# Designing an antibody against a Rhodanobacter response regulator

The target is a response regulator from Rhodanobacter, possibly a single domain of it: MACQLHPPERNPSMNSSNTPESKMRTLPSLRILLCEDEQLIRMLLADTLSHKGHHVLEASSTKAALQHDLDSVDVLITDIGLPDGSGVDLAHAVRIRRPNLPVIYATGRADHGLTLDAHSAAVIKPYGAEKLFEAIERVTSLAPSA

The starting antibody Fv (H: and L: mark its sequentially numbered heavy and light chains; target residues have no prefix): VH: EVKLEESGGGLVQPGGSMKLSCAASGFDIREYAMDWVRQSPEKGLEWVAEIRYTIDGVAIHYAESVKGRFTVSRDDSKSSVYLQMNSLRAEDTGIYYCSGNNLDYWGQGTLVTVSA VL: QVVLTQSPGIMSASPGEKVTITCSASSSVRFIYWFQQKPGTSPKLWIYSTFILESGVPARFRGSGSGTSYSLTISRMEAEDAATYYCQQHHNYPRTFGGGTKLEIK

Here is the predicted structure of the unmutated complex.
């Protein structure tokens, strides 16, 4: 029996909700902590992620990000430059509690100098939704990433 | 299964008032932006208003053409969103849609006709 | 506010033809959404965040563009694609729609 689950935090898209076959789609719904200090950009990214089926926990600073229930987070997406610190330091703090939590850094520079591992990636500003979705899939899959 | 159902439309004279309701089911309206969009043959689709929760509280925005005359509100316990329309004008005539998750989910619309 | 100008306003295409609908913004925007609407029905989100097809949208559709210039392309027109298409900017408040492009099958 296909697992008859309610989509976790999502209703199916309009196209998928009206057919029996589309109800069996098993796209993962992730809980994403999004740390971005610019309100308009944060809203746009959260809306984009929500359209994809994810649930977004928003923060505008490292302090606010750390106040979320980190045990419920599947992915951290963070700017490197934040008003109260570095997104790199935020990721480090989160990973003390959640080792190997997937992290995506948003950076303005292609030569960013970040040390990336199998559970982290960088997206270069300005980035589109496709690059963000690719990064999420890469850092959250068990498949090796390059 | 997501459903949005608008009600409250009808005929109203210029200068009059009307309140539209949108009943939502199948999702938590607190988690998503909820919008009103209207449509007429002359203007096509026109965004009207949006209400959402943000990290700073409730955020509400209006199209310039309705600012000061329309008020969007929500009642989370009834899973409902409302559009109070005052000082109605002929150009407010159209089909009013309730939409959720940033224009992803749409109701069937309710017709508002403003005519002397 | 950001004004979106769609072109053309109306067009016809034969089955199998490539279709391109354009959306020009009065100032730079970050994302364009596209909606499809058939008579007597509500609009449907078709393409979001400029490039991403909504689930169930045929692969013959493509969104493209950046800055102030965006387009929706159908690689090979099908009869079921006849509809009115609207672009919408999701960058600033107020949200604004283009005037629509009515696409008819020949």
């Amino acid at each position: 029996m296909a697992c008859q689950l309610h989509p976790p935090e999502r209703n199916p898209s309009m196209n998928s909700s009206n057919t029996p076959e589309s109800k069996m789609r098993t796209l993962p719904s992730l809980r994403i902590l999004l740390c971005e200090d610019e309100q308009l950009i944060r809203m746009l990214l959260a809306d984009t992620l929500s359209h994809k089926g994810h649930h977004v926990l928003e923060a505008s600073s490292t302090k606010a990000a750390l106040q979320h229930d980190l045990d419920s987070v599947d992915v951290l997406i963070t700017d490197i430059g934040l008003p109260d610190g570095s997104g790199v330091d935020l990721a480090h703090a989160v990973r003390i509690r959640r080792p190997n939590l997937p992290v995506i850094y948003a950076t303005g520079r292609a030569d960013h100098g970040l040390t990336l591992d199998a559970h982290s990636a960088a997206v270069i500003k300005p980035y589109g939704a496709e690059k963000l979705f690719e990064a999420i899939e890469r850092v959250t899959s068990l498949a090796p990433s390059a | 299964e997501v459903k949005l159902e608008e009600s409250g439309g009808g005929l109203v004279q210029p200068g009059g008032s009307m309140k539209l309701s949108c009943a939502a089911s199948g999702f938590d309206i607190r988690e998503y932006a909820m919008d009103w969009v209207r449509q007429s043959p002359e203007k096509g689709l026109e965004w009207v208003a949006e209400i959402r929760y943000t990290i700073d509280g409730v955020a509400i925005h209006y199209a310039e053409s309705v600012k000061g005359r329309f008020t969007v509100s929500r009642d989370d316990s009834k899973s409902s969103v409302y559009l109070q329309m005052n000082s109605l004008r002929a150009e407010d005539t159209g089909i009013y849609y309730c939409s959720g998750n940033n224009l992803d989910y749409w109701g069937q619309g309710t017709l508002v006709t403003v005519s002397a | 506010q950001v004004v979106l100008t769609q072109s053309p306003g109306i067009m016809s295409a034969s089955p199998g033809e490539k279709v391109t609908i354009t959306c020009s913004a009065s100032s730079s925007v970050r994302f364009i959404y596209w909606f499809q609407q058939k008579p007597g029905t509500s609009p449907k989100l078709w393409i979001y965040s400029t490039f991403i097809l909504e689930s169930g949208v045929p692969a013959r559709f493509r969104g493209s563009g950046s800055g102030t210039s965006y387009s929706l392309t159908i690689s090979r027109m099908e009869a079921e694609d006849a509809a009115t298409y609207y672009c919408q900017q999701h960058h600033n408040y107020p949200r604004t729609f283009g005037g629509g492009t009515k696409l008819e099958i020949k």

All structures and binding effects here come from computation, not experiment.

## H:E31->D and L:S49->D

What do aspartates do in CDR-H1 and CDR-L2?

Result: Predicted affinity decreases sharply. In the parent sequence, H:E31 rests against H55 and L:S49 hydrogen-bonds to T48. The variant has no reliable pose, but a charge beside T48 may be hard to accommodate.

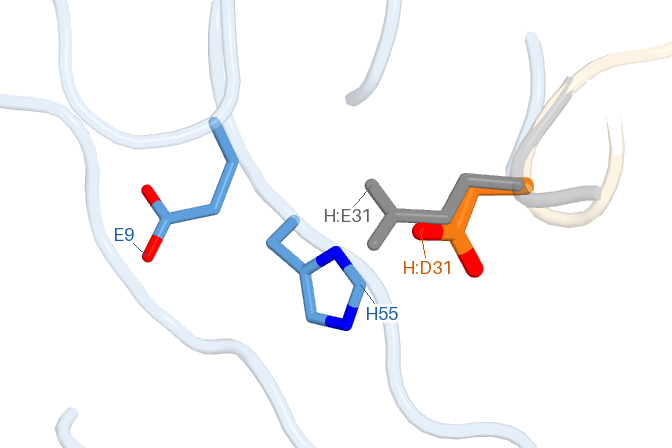
H:E31->D near E9 and H55, overlaid on the earlier pose, with the old side chain gray, the new one orange and target residues blue. The close-ups each come from a single predicted structure, whose polar contacts are dashed; a bond that most other predictions lack is treated as absent in the text.

## L:R30->L and L:Y33->F

How do two more hydrophobic light-chain residues fare?

Result: The variant is far less likely to bind, by the model, and its placement is uncertain. L:R30 normally lies against L44, while L:Y33 packs against H51 and hydrogen-bonds to it. Phenylalanine cannot make that bond, though either edit could be responsible.

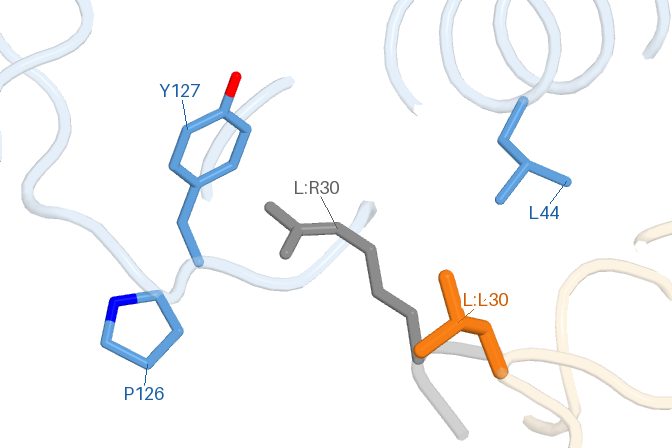
L:R30->L with L44, P126 and Y127.

## H:D104->Y and H:Y105->T

What if CDR-H3 gains one ring and loses the next?

Result: This pair is predicted to diminish binding. H:D104 sits against H51 in the parent sequence, and H:Y105 only grazes N11. No dependable pose emerges, perhaps because tyrosine crowds H51.

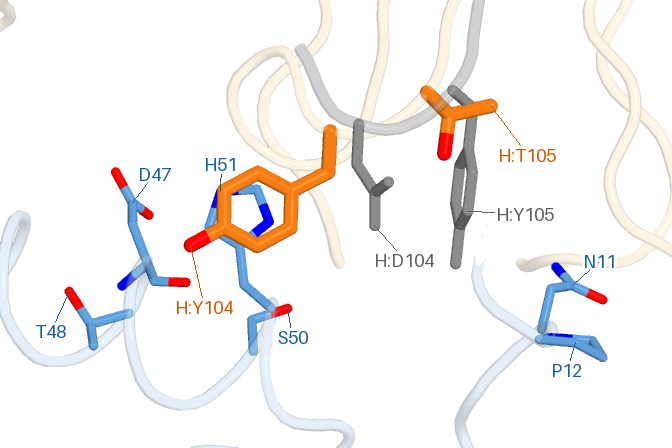
H:D104->Y and H:Y105->T on the earlier pose, near N11, D47, S50 and H51.

## H:N102->S and L:Y33->W

What comes of a smaller CDR-H3 residue and a larger CDR-L1 ring?

Result: Predicted affinity increases, and this variant becomes the parent sequence. In a shifted pose, H:S102 keeps the packing and hydrogen bond with D47 and adds a backbone hydrogen bond to H51. L:W33 preserves both kinds of contact with H51 and also reaches L44. Tryptophan plausibly suits this helix by pairing a broad surface with a hydrogen-bond donor, but neither edit is tested alone.

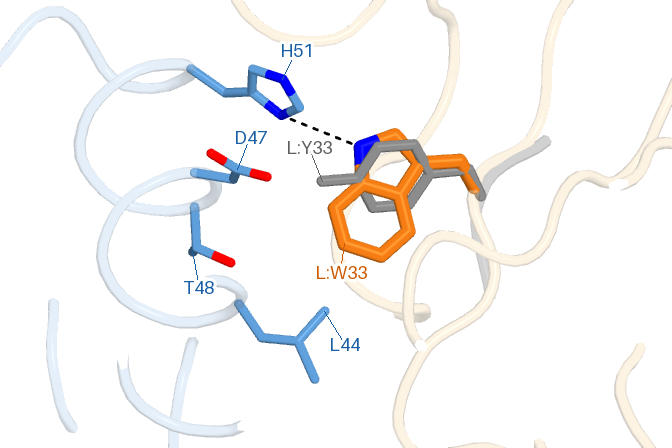
L:Y33->W with L44, D47, T48 and H51.

## H:E31->L, H:Y32->L and L:S49->P

Can CDR-H1 take two leucines while CDR-L2 takes a proline?

Result: The edits are predicted to diminish binding greatly, leaving no trustworthy pose. They remove the side chains that hydrogen-bond to H55 (H:E31, in the current pose) and T48 (L:S49), along with H:Y32, which brushes S50. Proline may also distort its loop.

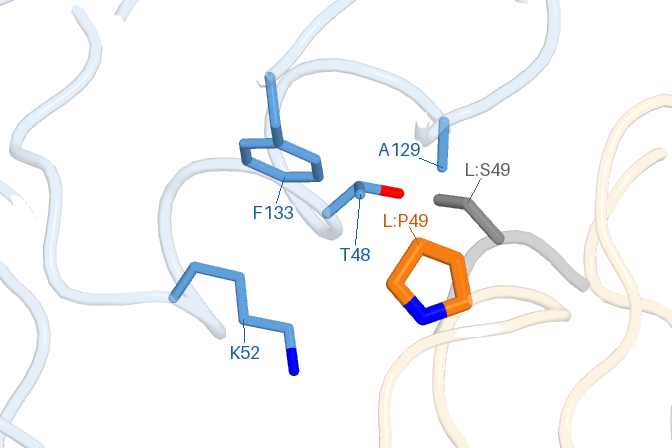
L:S49->P with T48, K52, A129 and F133.

## H:Y32->T, L:H91->M and L:Y93->I

What follows from replacing three rings, two of them in CDR-L3?

Result: By the model, this variant is less likely to bind. The pose moves, and H:T32 makes no lasting contact. L:H91 packs against L40 and L44, and L:Y93 against M43, whereas their replacements only skim the helix. That lost packing may outweigh a new hydrogen bond from L:R30 to the Y127 backbone.

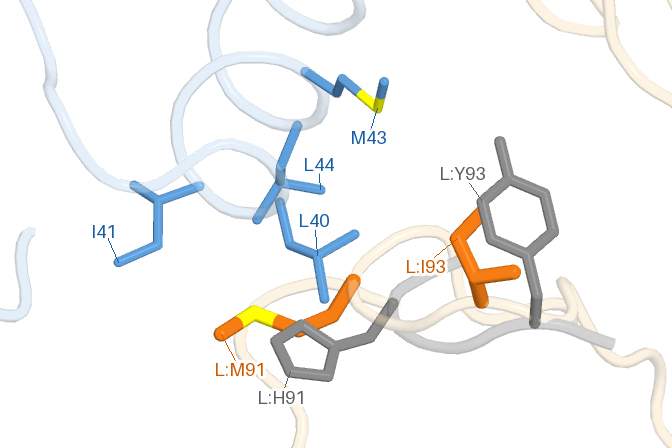
L:H91->M and L:Y93->I with L40, I41, M43 and L44.

## H:N101->Q and L:S55->R

How do longer side chains behave in CDR-H3 and CDR-L2?

Result: Predicted affinity decreases steeply, and the pose becomes unreliable. H:N101 fits against S50, hydrogen-bonding to its backbone, and makes a backbone hydrogen bond with H51. Glutamine may overshoot this fit. L:S55 has no stable contact to lose, but arginine adds bulk and charge.

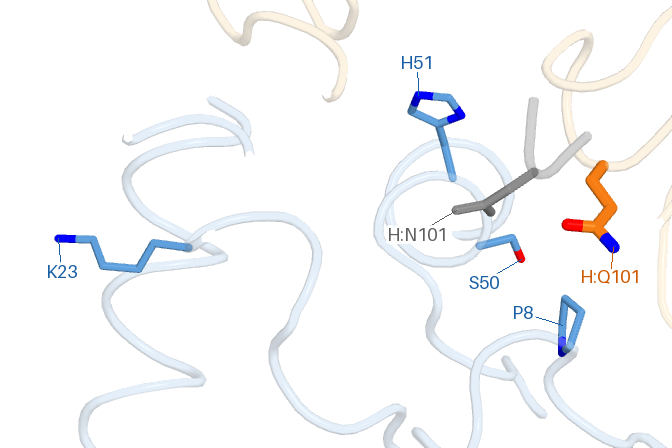
H:N101->Q with P8, K23, S50 and H51.

## H:I55->N, L:F51->N and L:R95->Y

What do two asparagines and a CDR-L3 tyrosine bring?

Result: Together they are predicted to boost binding, and all three carry forward. H:N55 gives up isoleucine's packing against R42, E58 and S60. L:N51 still lies against E130, and position L:95 trades a faint contact with D47 for one with M43. These changes do not explain the gain, although the shifted pose lets L:R30 hydrogen-bond to the Y127 backbone.

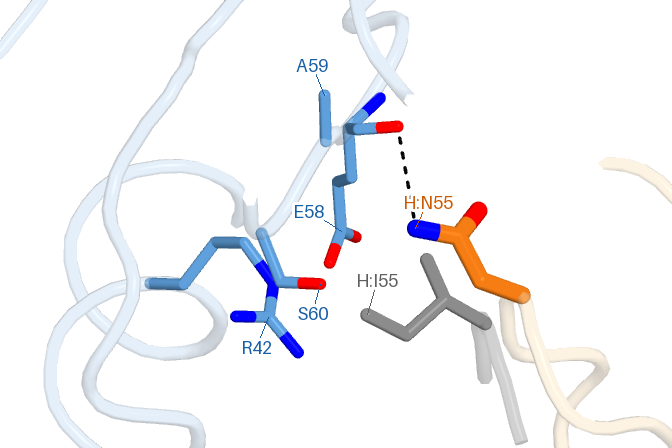
H:I55->N with R42, E58, A59 and S60.

## H:D104->L, L:R30->W and L:W33->T

What if the CDR-L1 tryptophan moves and CDR-H3 gains a leucine?

Result: Predicted affinity decreases. H:L104 still meets H51, and L:W30 keeps the Y127 backbone bond while covering I41, L44 and P126. However, L:T33 loses hold of L44 and H51, and the altered pose costs L:S49 its packing against T48. Extra contact at the edge apparently cannot replace these central ones.

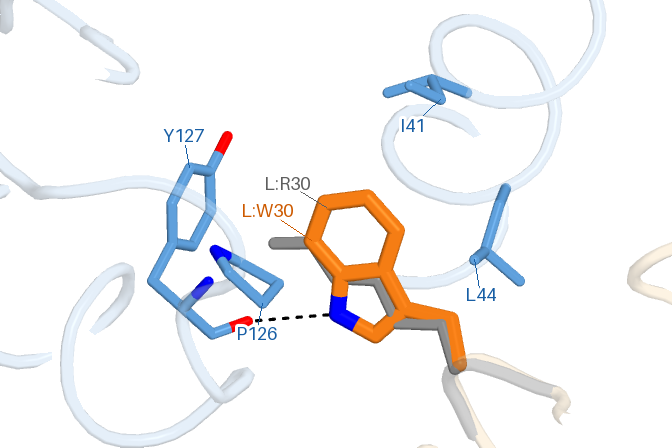
L:R30->W with I41, L44, P126 and Y127, the old binder overlaid on the new pose.

## H:N55->I and L:N51->S

What happens when isoleucine returns to CDR-H2 and serine enters CDR-L2?

Result: The variant is more likely to bind, by the model, and becomes the parent sequence. As the pose adjusts, H:I55 regains its packing against R42 and E58, probably using the nonpolar stems of these charged residues. L:S51 touches E130 only lightly. The restored packing is a plausible cause, though the edits are not separated.

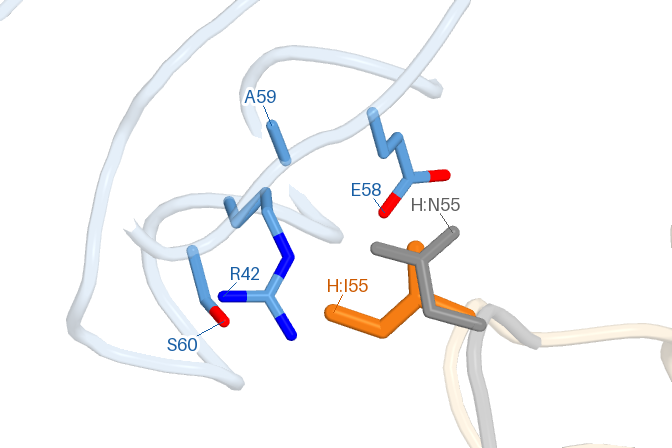
H:N55->I with R42, E58, A59 and S60.

## H:R52->I, L:R30->L and L:I52->L

How does the binder respond to losing two arginines and reshaping an isoleucine?

Result: Binding is predicted to diminish drastically, with no credible pose. H:R52 normally packs against M43 and forms a salt bridge with D47, while L:R30 bonds to the Y127 backbone. Aliphatic side chains can make neither polar interaction. Leucine may also fit differently where L:I52 meets A129, E130 and F133.

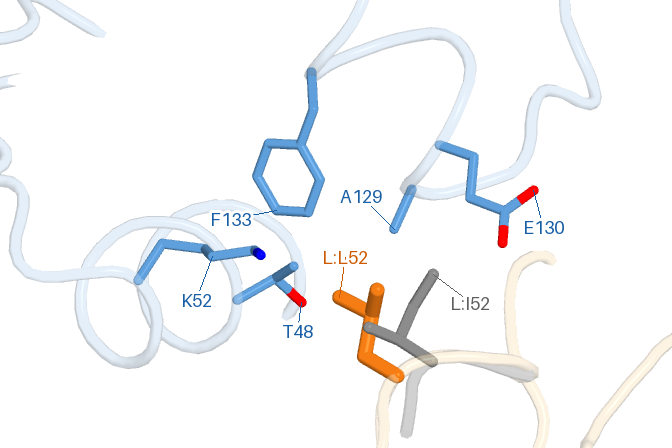
L:I52->L with T48, K52, A129, E130 and F133.

## H:R52->L and L:Y93->V

What about leucine in CDR-H2, paired with valine in CDR-L3?

Result: Predicted affinity decreases greatly, and the model cannot place the binder with confidence. Both original residues press against M43, so shortening them probably uncovers it. The salt bridge to D47 is also ruled out.

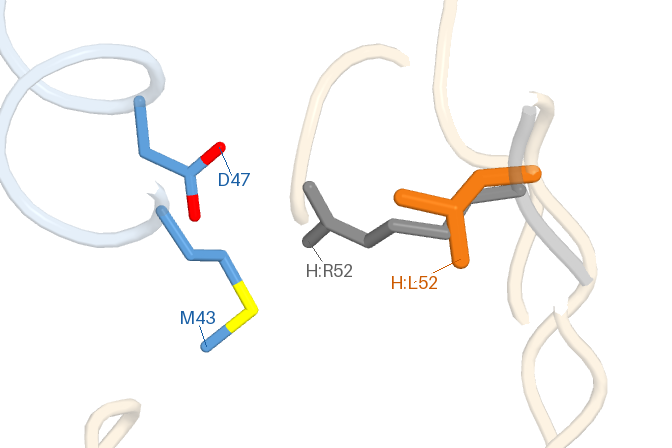
H:R52->L near M43 and D47, overlaid on the earlier pose.

## H:F27->Y and H:R52->L

How does the same leucine fare alongside an added hydroxyl in CDR-H1?

Result: This variant is much less likely to bind, by the model, and lacks a reliable pose. H:F27 has no persistent target contact, so suspicion falls on losing H:R52 and its bridge to D47, a loss shared with the previous two variants.

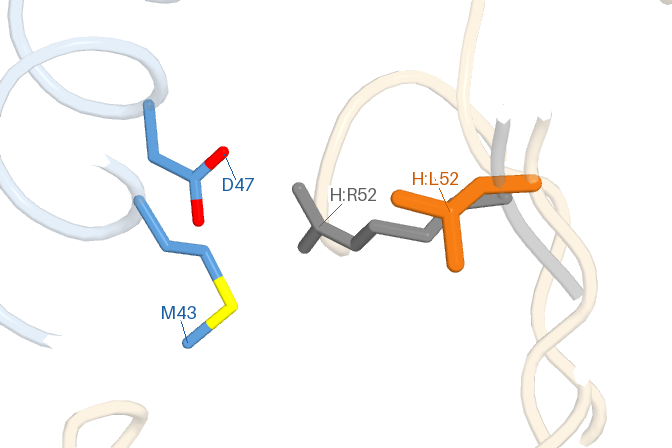
H:R52->L superimposed on the earlier pose, beside M43 and D47.

## H:S102->T, L:Y48->F and L:N92->S

What do three conservative edits, one in the framework, do?

Result: Predicted affinity is essentially unchanged, and the parent sequence stays. In a shifted pose, H:T102 reproduces serine's contacts with D47 and H51. L:F48 keeps H51 and F133 and adds K52, suggesting that the ring matters more than its hydroxyl. L:S92 loses a marginal contact with L40, while H:N101 gains a backbone hydrogen bond with H51.

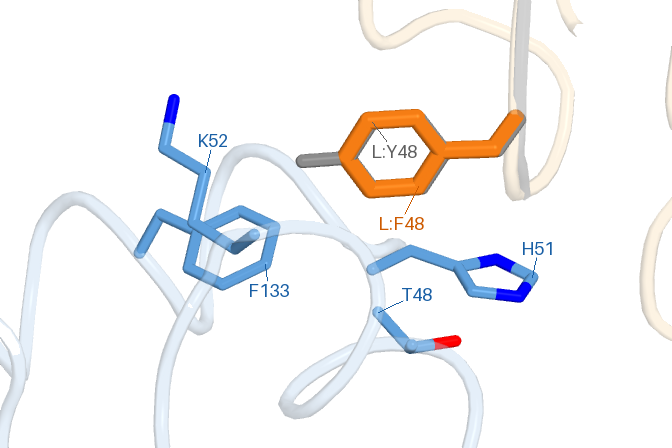
L:Y48->F with T48, H51, K52 and F133, the old binder overlaid on the new pose.

## H:E31->D and L:Y95->R

What if CDR-H1 takes aspartate while CDR-L3 regains its arginine?

Result: The pair is predicted to boost binding, and both edits are kept. The pose shifts, H:D31 touches H55 more lightly than glutamate does, and L:R95 grazes M43 just as tyrosine does. These contacts do not account for the gain. The tolerance of H:D31 here points to L:S49->D as the first variant's problem, although the backgrounds differ.

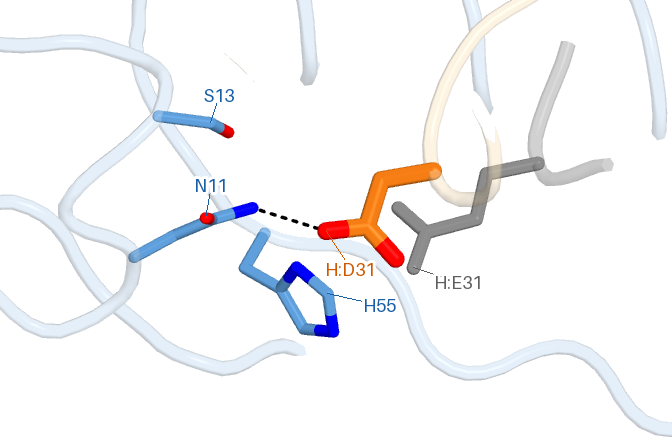
H:E31->D with N11, S13 and H55.

## The final design

The best design overall is this last variant: VH: EVKLEESGGGLVQPGGSMKLSCAASGFDIRDYAMDWVRQSPEKGLEWVAEIRYTIDGVAIHYAESVKGRFTVSRDDSKSSVYLQMNSLRAEDTGIYYCSGNSLDYWGQGTLVTVSA VL: QVVLTQSPGIMSASPGEKVTITCSASSSVRFIWWFQQKPGTSPKLWIYSTSILESGVPARFRGSGSGTSYSLTISRMEAEDAATYYCQQHHNYPRTFGGGTKLEIK

It differs from the start by H:E31->D, H:N102->S, L:Y33->W and L:F51->S, and is far more likely to bind, by the model. In its confidently predicted interface, L:S51 hydrogen-bonds to E130 and L:S55 to the S22 backbone.

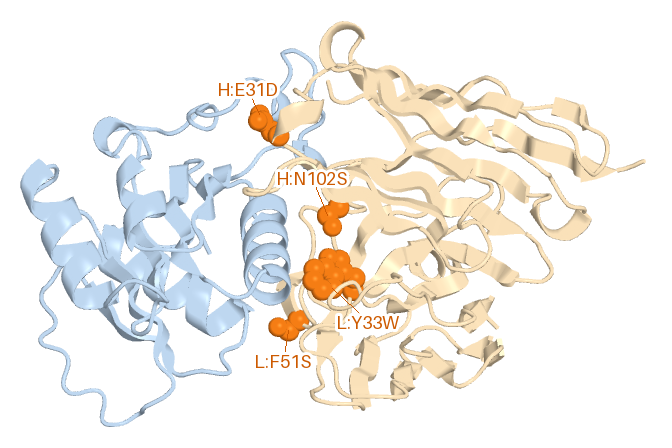
The final complex, with the target pale blue, the binder pale orange and side chains that differ from the start as orange spheres.

## What this target wants

The predictions favor a binder that grips the helical stretch from M43 to H51. Its polar residues are best met by arginine at H:52 for D47, serine or threonine at H:102 for D47 and H51, asparagine at H:101 for S50, and serine at L:49 for T48. Tryptophan at L:33 spans L44 and H51, supported by rings at L:48, L:91 and L:93. At the edges, the models favor isoleucine at H:55 against R42 and E58, isoleucine at L:52 against A129, E130 and F133, and L:R30 reaching the Y127 backbone.

Since the edits come in groups, the warnings are inferences. The predictions argue against aliphatic residues at H:52, aspartate or proline at L:49, a small or non-hydrogen-bonding side chain at L:33, and extra bulk at H:101 or H:104.